# Recognition of a nuclear transport factor 2 family protein by a minibinder

The target, a nuclear transport factor 2 family protein from Actinomycetes: MEQVLRCYSLVDSGDVPALVDLFTDDVTYHRPGYQPIVGRDAFERFYRAVRMIREGEHIVDTLLADDAKVAVHGRFHGVLHDGKDVDLRFADFFVVEDDGRISRRDTFFFAPLV

The starting binder, 76 residues long: GEENLAPLYSPEQREQLFLGAVYFFAREEGIDVSKYKYESFSEEDKDKIVNIQARFLDGKISIDELKRLLAKYLKQ

Predicted complex (target, then binder):
């Protein structure tokens, strides 16, 4: 639970080194818009040079934990590097290992496709 | 030869990769990102930039090489 809230805080503050330290070497990150991001090095590359969000805030509305699994539902407010506003609802599913590091993050955006 | 990873991505995902590369380059060079419009690039240049970004994300090129390769398309 604490590691998940810290993940959002570090993403929002842009502290990439501290953010990367929260994840295992073999992390898998599935998020809309990209092929799966596999491994800590790819995770760092994404946050350093690929991610479109300039700044923002994750607001956690619901957090549920059962053993290693953590589910989050929330809202995100932010701005892209081109100045475009982002305002969306999201869900995240995490796996947190015994040592407290995150090994999996699956992100879903509330957006119509069908 | 240069591996083409762009086909792994949908058209919307390719635009996202393109914009990410442009945002990174603009930050590194201190350029106003509004200078770059996706629609103003040729389809050939879009494909090249998308592939460079995809190869970077895949670990095929370093961050220094990313910056150097992007400069060929974005410094003009």

The target site combines a helical stretch bearing Arg45, Phe46 and Arg48 with loops bearing Gly33 to Ile37, Ala49 to Met52, and His81 and Asp82. The binder's first helix lies across these loops, while its second meets the target around Arg45 and Val50. Below, residues belong to the binder unless marked as the target's.

All structures and effects on binding described here come from computation rather than experiment.

## Mutant 1

L8N, Q13H, G20L and L66V are predicted to be very harmful, so the starting design remains the running best. The mutant has no reliable pose. Gly20 originally sits close to target Ala49, Val50 and Met52, where leucine may not fit, although the other edits could share the blame.

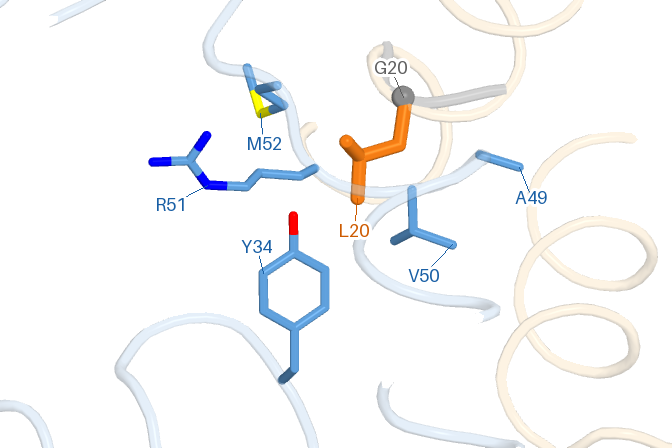
G20L laid onto the earlier pose near target Ala49, Val50 and Met52, with old side chains gray, new ones orange and target residues blue. The close-ups each come from a single predicted structure, whose polar contacts are dashed; the text follows the consensus of the predictions, so the two can differ.

## Mutant 2

With L8S, Y9Q and R27L, predicted affinity falls steeply, and the binder's placement becomes uncertain. Leu8 and Tyr9 ordinarily rest against target Gln35, and Arg27 hydrogen-bonds to target His81 and the Arg48 backbone. The smaller loop residues probably pack less well, and leucine cannot supply arginine's bonds.

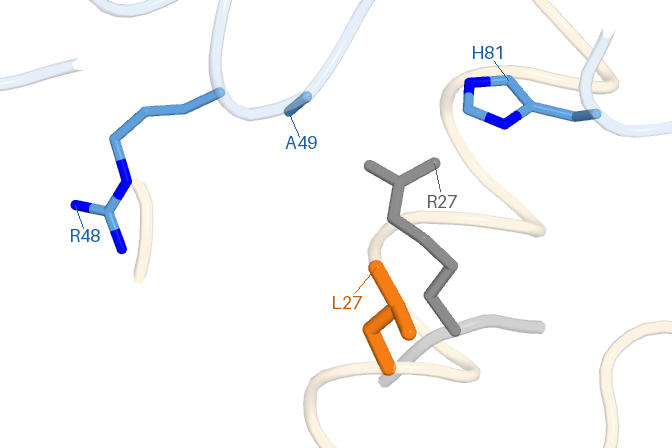
R27L beside target Arg48, Ala49 and His81.

## Mutant 3

L8I, F24R, Q53V and F56I make the design less likely to bind, by the model. Arg24 gains hydrogen bonds to target His81 and the backbones of target Arg48 and Arg51. However, Val53 forfeits a bond to the target's Ala49 backbone, and Ile56 loses the ring's packing against target Ala49 and Val50. These and other losses apparently outweigh the gains.

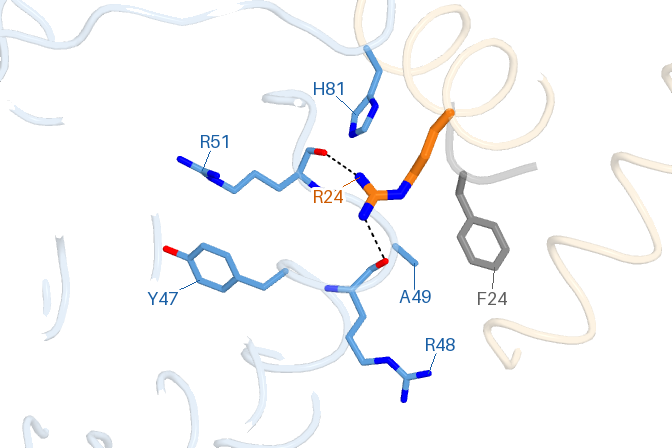
F24R among target Arg48, Ala49, Arg51 and His81.

## Mutant 4

Q16E, L19E, L57I and L69E greatly decrease predicted affinity, leaving no dependable pose. Gln16 and Leu19 normally cover target Met52, whose nonpolar side chain is probably a poor partner for carboxylates.

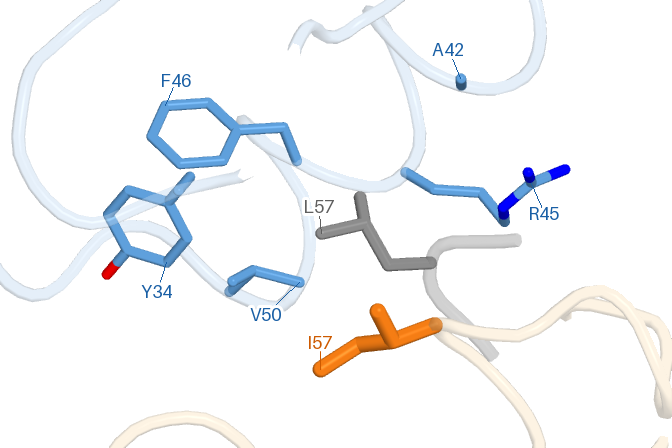
L57I near target Arg45, Phe46 and Val50.

## Mutant 5

With E12M, Q13E and Q16N, predicted affinity rises sharply, and all three edits enter the running best. Met12 makes a new contact with target Gly33. Glu13 extends its packing from target Gly33 to Tyr34 and Gln35, hydrogen-bonding to the latter. Asn16, one methylene shorter than glutamine, exchanges a bond to target Tyr34 for one to the target's Gly33 backbone, while still lying against target Tyr34 and Met52. The helix seems to fit this loop better, but this mutant alone cannot apportion the credit.

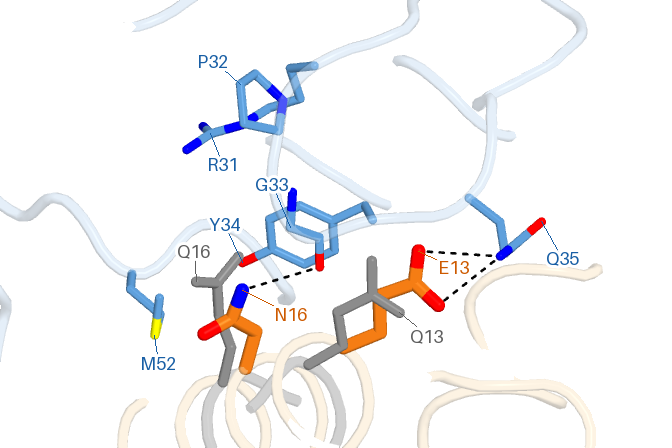
Q16N and Q13E against target Gly33, Tyr34, Gln35 and Met52.

## Mutant 6

M12E, N16Y, L57R and D58K are predicted to be strongly harmful. No pose is trustworthy, but the old contacts suggest reasons: tyrosine is unlikely to reproduce Asn16's bond to target Gly33, and arginine brings charge to where Leu57 meets target Phe46.

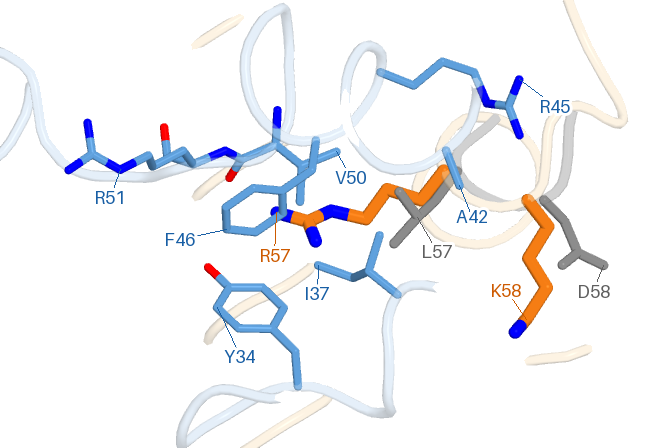
L57R and D58K laid onto the earlier pose near target Arg45 and Phe46.

## Mutant 7

Y9Q, Q53F, L57W and G59E leave the design far less likely to bind, by the model, and without a settled pose. Phenylalanine cannot replace Gln53's hydrogen bond to target Ala49, and tryptophan may be too bulky beside target Phe46.

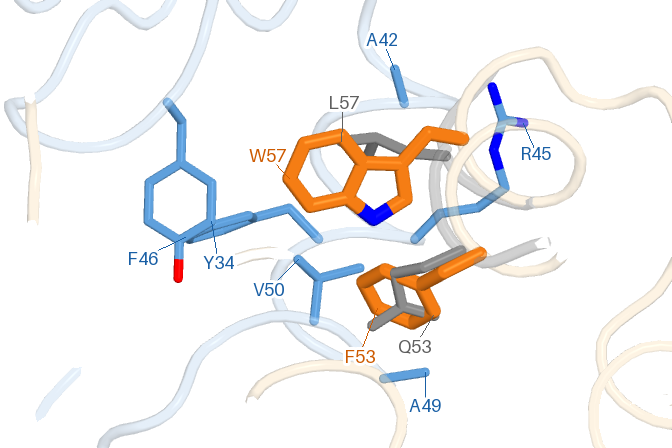
L57W and Q53F laid onto the earlier pose near target Phe46, Ala49 and Val50.

## Mutant 8

E13Q, R27K and E43Q are predicted to be harmless but bring no gain, so the running best stands. Gln13 keeps the hydrogen bond to target Gln35 and adds one to the target's Tyr34 backbone, suggesting that negative charge is unnecessary here. Lys27 loses arginine's bond to target His81, and position 43 stays off the interface.

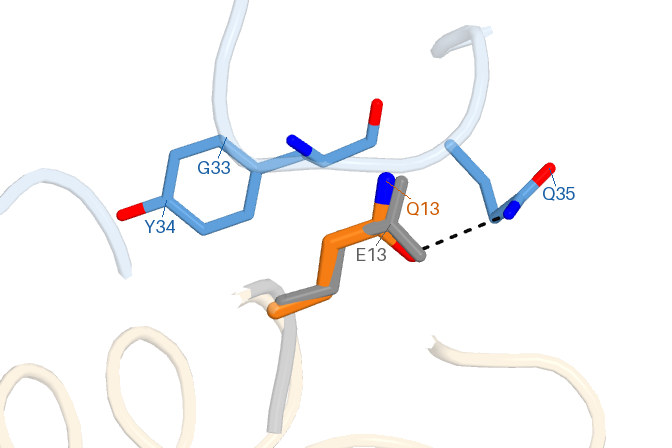
E13Q beside target Gly33, Tyr34 and Gln35.

## Mutant 9

After E13Q, R27K and D58K, predicted affinity is about unchanged, and the edits are not kept. Gln13 now touches only target Tyr34, while Met12, Lys27 and Lys58 have no stable contact. The lost interactions seem dispensable, though a regained bond from the Leu8 backbone to target Gln35 may compensate.

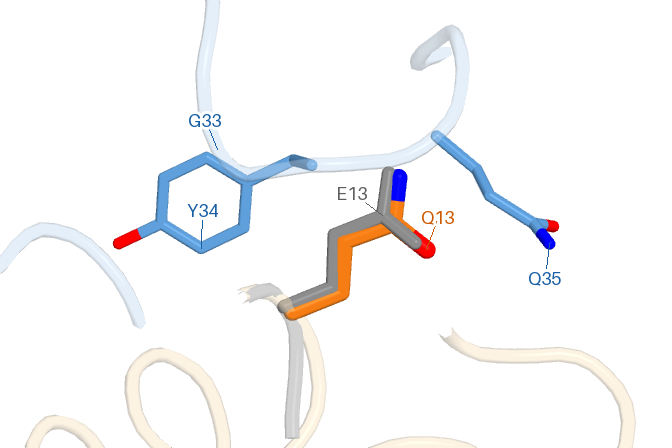
E13Q with target Gly33, Tyr34 and Gln35.

## Mutant 10

N16F, G20I, Y23K and Q53M cause a large fall in predicted affinity, with no credible pose. They remove side chains that hydrogen-bond to target Gly33, Asp82 and Ala49, and add branched bulk at position 20. Any of these changes could unseat the binder.

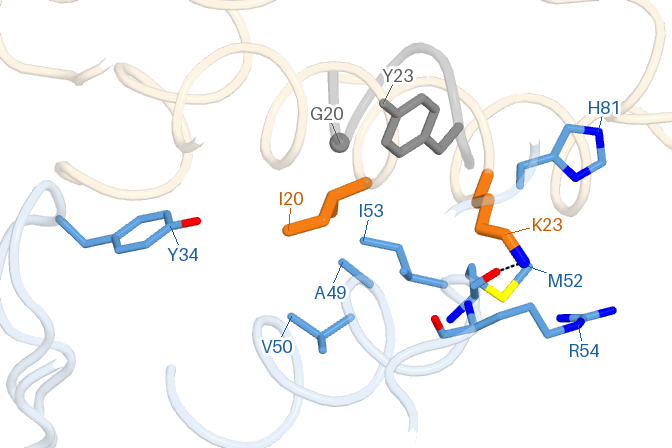
Y23K and G20I near target Val50, Met52 and His81.

## Mutant 11

N16Y, L17M and L19V are predicted to be very harmful. Met17 and Val19 preserve contact with target Tyr34 and Met52, respectively. Tyr16 lies against target Gly33, Tyr34 and Met52 but lacks asparagine's hydrogen bond, and Met12 and Glu13 also lose packing. An aromatic ring appears a poor substitute for that bond.

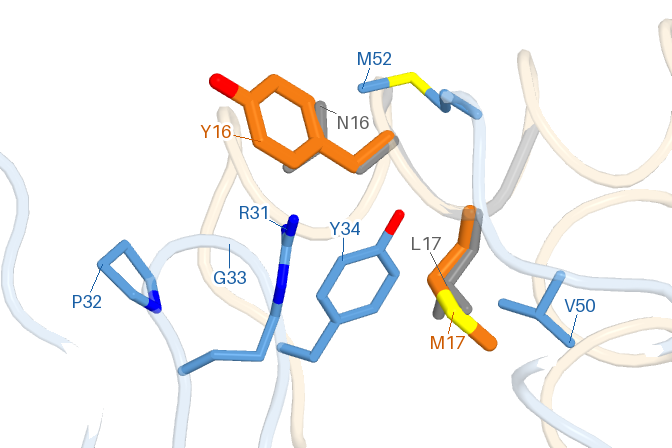
N16Y and L17M against target Gly33, Tyr34 and Met52.

## Mutant 12

With E13Q, N16Q and R27K, predicted affinity decreases sharply. Gln16 retains only the contact with target Met52, losing both the bond to target Gly33 and the packing against target Tyr34. Positions 12, 13 and 27 also lose contacts, but E13Q and R27K are tolerated in mutants 8 and 9, which points to N16Q. One extra methylene probably puts the amide out of register with the target backbone.

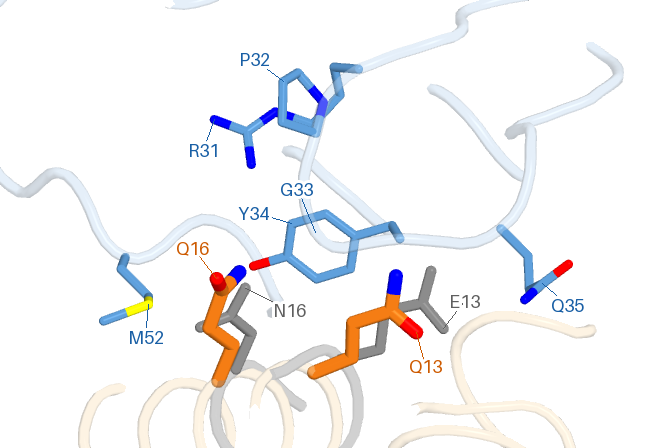
N16Q and E13Q near target Gly33, Tyr34 and Met52.

## Mutant 13

N16H, L17Y, F24Y and Q53M make binding much less likely, by the model. Tyr17 gains a hydrogen bond to the target's Gln35 backbone, and Tyr24 still meets target Ala49. His16 and Met53, however, offer only packing where their predecessors bond to the target backbone at Gly33 and Ala49, plausibly the greater loss.

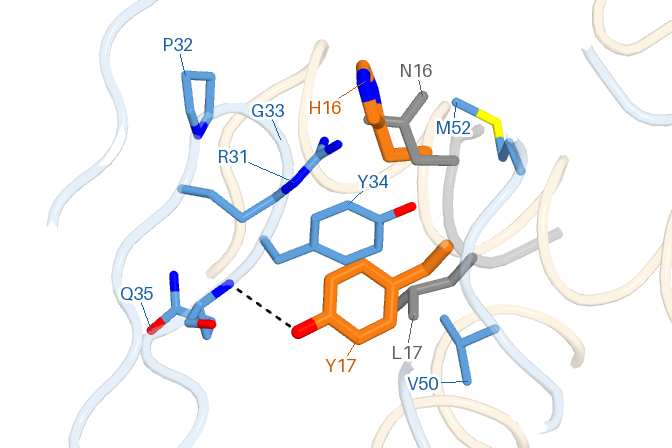
N16H and L17Y beside target Gly33, Tyr34, Gln35 and Met52.

## Mutant 14

F56E, L57W and L66E greatly lower predicted affinity, and no convincing pose emerges. Glutamate is an unlikely replacement for the Phe56 ring over target Arg45, Ala49 and Val50. Charge at position 66 might also disturb the binder's fold.

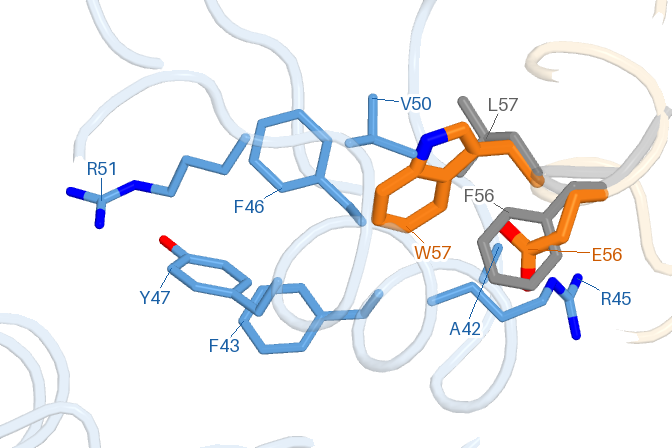
L57W and F56E laid onto the earlier pose near target Arg45, Phe46 and Val50.

## Mutant 15

L17M, F56R and L57P are predicted to be severely harmful, leaving the pose unresolved. The backbones of Phe56 and Leu57 normally hydrogen-bond to target Arg45. Proline may distort this helical turn, while arginine removes its aromatic surface.

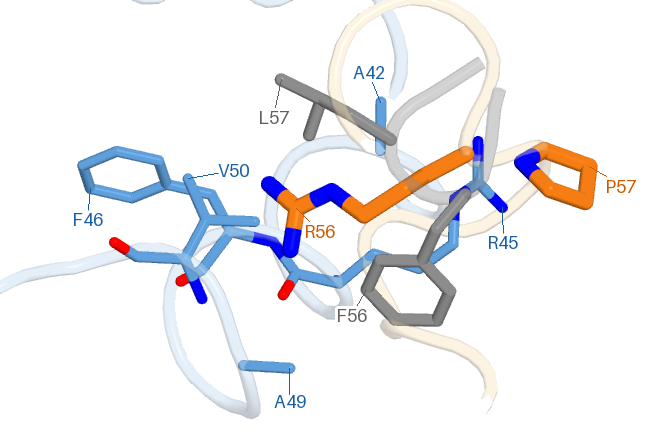
F56R and L57P near target Arg45, Phe46, Ala49 and Val50.

## Mutant 16

Following E13L, F24V and I63M, predicted affinity falls heavily and the binder cannot be placed reliably. Leucine cannot form Glu13's bond to target Gln35, and valine may not reach target Ala49 as Phe24 does. Since mutant 9 tolerates losing that bond, the contacts explain the result only partly.

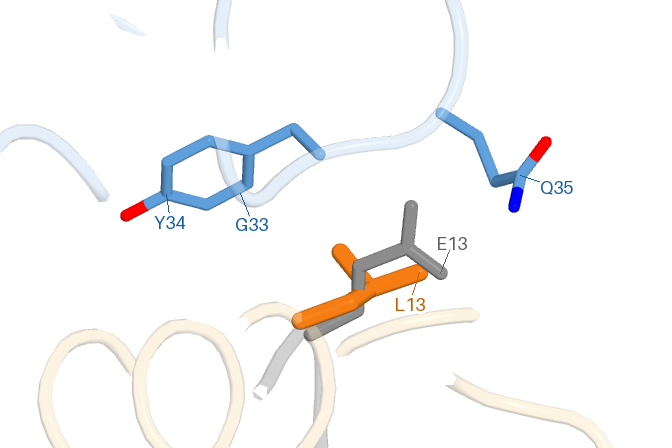
E13L beside target Gly33, Tyr34 and Gln35.

## Mutant 17

G20K, R27Y and Q53W yield a design far less likely to bind, by the model, with no well-defined pose. Gly20 and Gln53 both adjoin target Ala49, so enlarging them together may crowd the interface, besides removing glutamine's hydrogen bond.

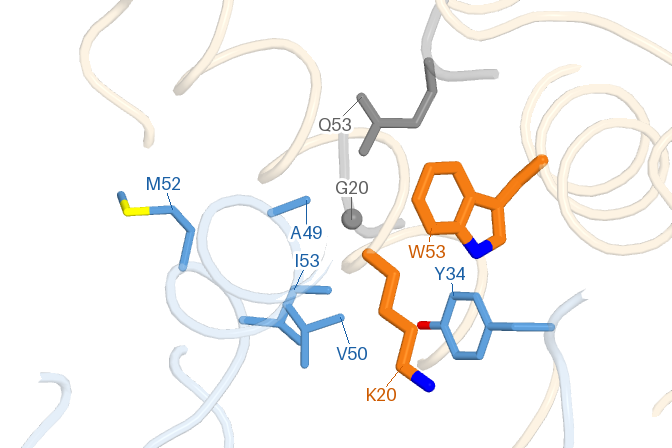
G20K and Q53W near target Ala49, Val50 and Met52.

## Mutant 18

L8Q, F25Y, L57F and D58K are predicted to be helpful, and all four join the running best. Phe57 keeps leucine's backbone bond to target Arg45 and extends its packing from target Phe46 to Ile37 and Val50. Gln8 bonds through its backbone to target Gln35, although Glu13 loses contact with target Gly33 and Gln35. Tyr25 is off the interface, and Lys58 only grazes target Arg45. Fuller coverage of the hydrophobic patch is a plausible cause, but no mutant isolates it.

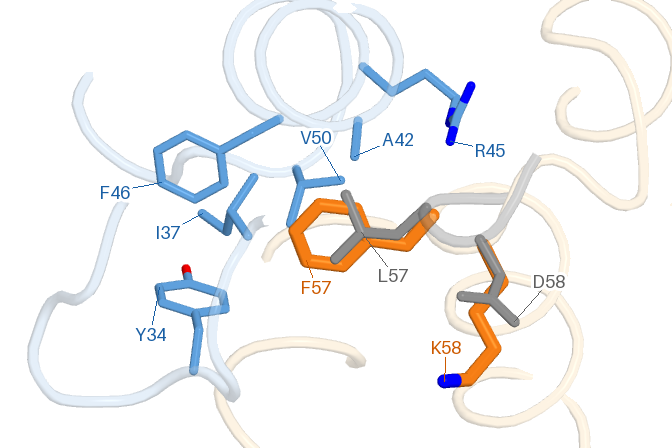
L57F and D58K with target Ile37, Arg45, Phe46 and Val50.

## Mutant 19

With L17M, Y23F, F56L and K58M, predicted affinity decreases greatly. The binder adopts a different pose, with Met17 near target Phe110, Met58 near target Leu64, and positions 23 and 56 disengaged. Losing Tyr23's bond to target Asp82 and the Phe56 ring may release it from the original site.

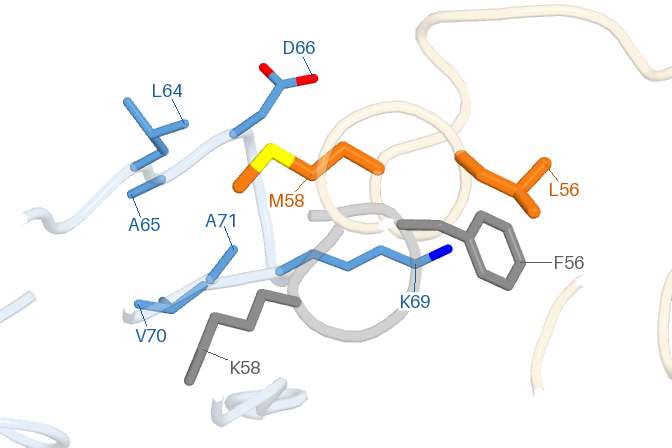
K58M and F56L, with the old binder laid onto the new pose, and target Leu64, Asp66, Lys69 and Val70.

## What the target wants

The best design overall is mutant 18, which carries L8Q, E12M, Q13E, Q16N, F25Y, L57F and D58K. Its modelled interface is confident, and its predicted affinity is far above that of the start.

Its sequence: GEENLAPQYSPMERENLFLGAVYFYAREEGIDVSKYKYESFSEEDKDKIVNIQARFFKGKISIDELKRLLAKYLKQ

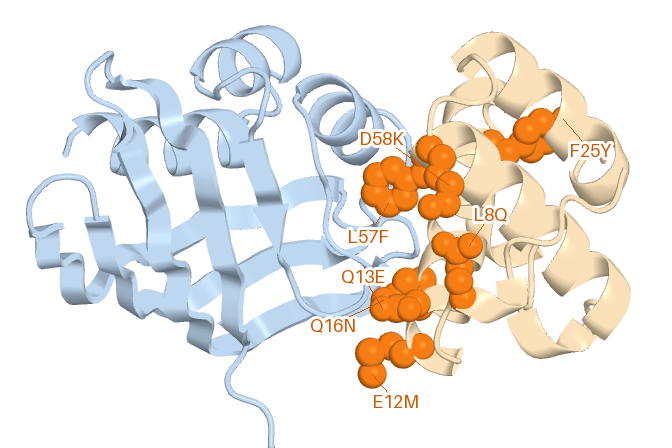
The final complex, with the target pale blue, the binder pale orange and side chains that differ from the start as orange spheres.

The predictions favor amides that reach the target backbone, flanked by nonpolar packing. The best-supported choice is asparagine at 16, bonding to target Gly33, where even glutamine appears too long. Gln53 plays a similar part at target Ala49.

On evidence from combined edits, the predictions also favor phenylalanines at 56 and 57 over the target's Ile37, Phe46, Ala49 and Val50, leucine at 19 against target Met52, and tyrosine at 23 bonding to target Asp82. Positions 13 and 27 tolerate conservative polar replacements. The changes to avoid, by the model, are bulk at Gly20, charge at 19, 56 or 57, tryptophan or proline at 57, and trading the hydrogen bonds at 16 and 53 for packing alone.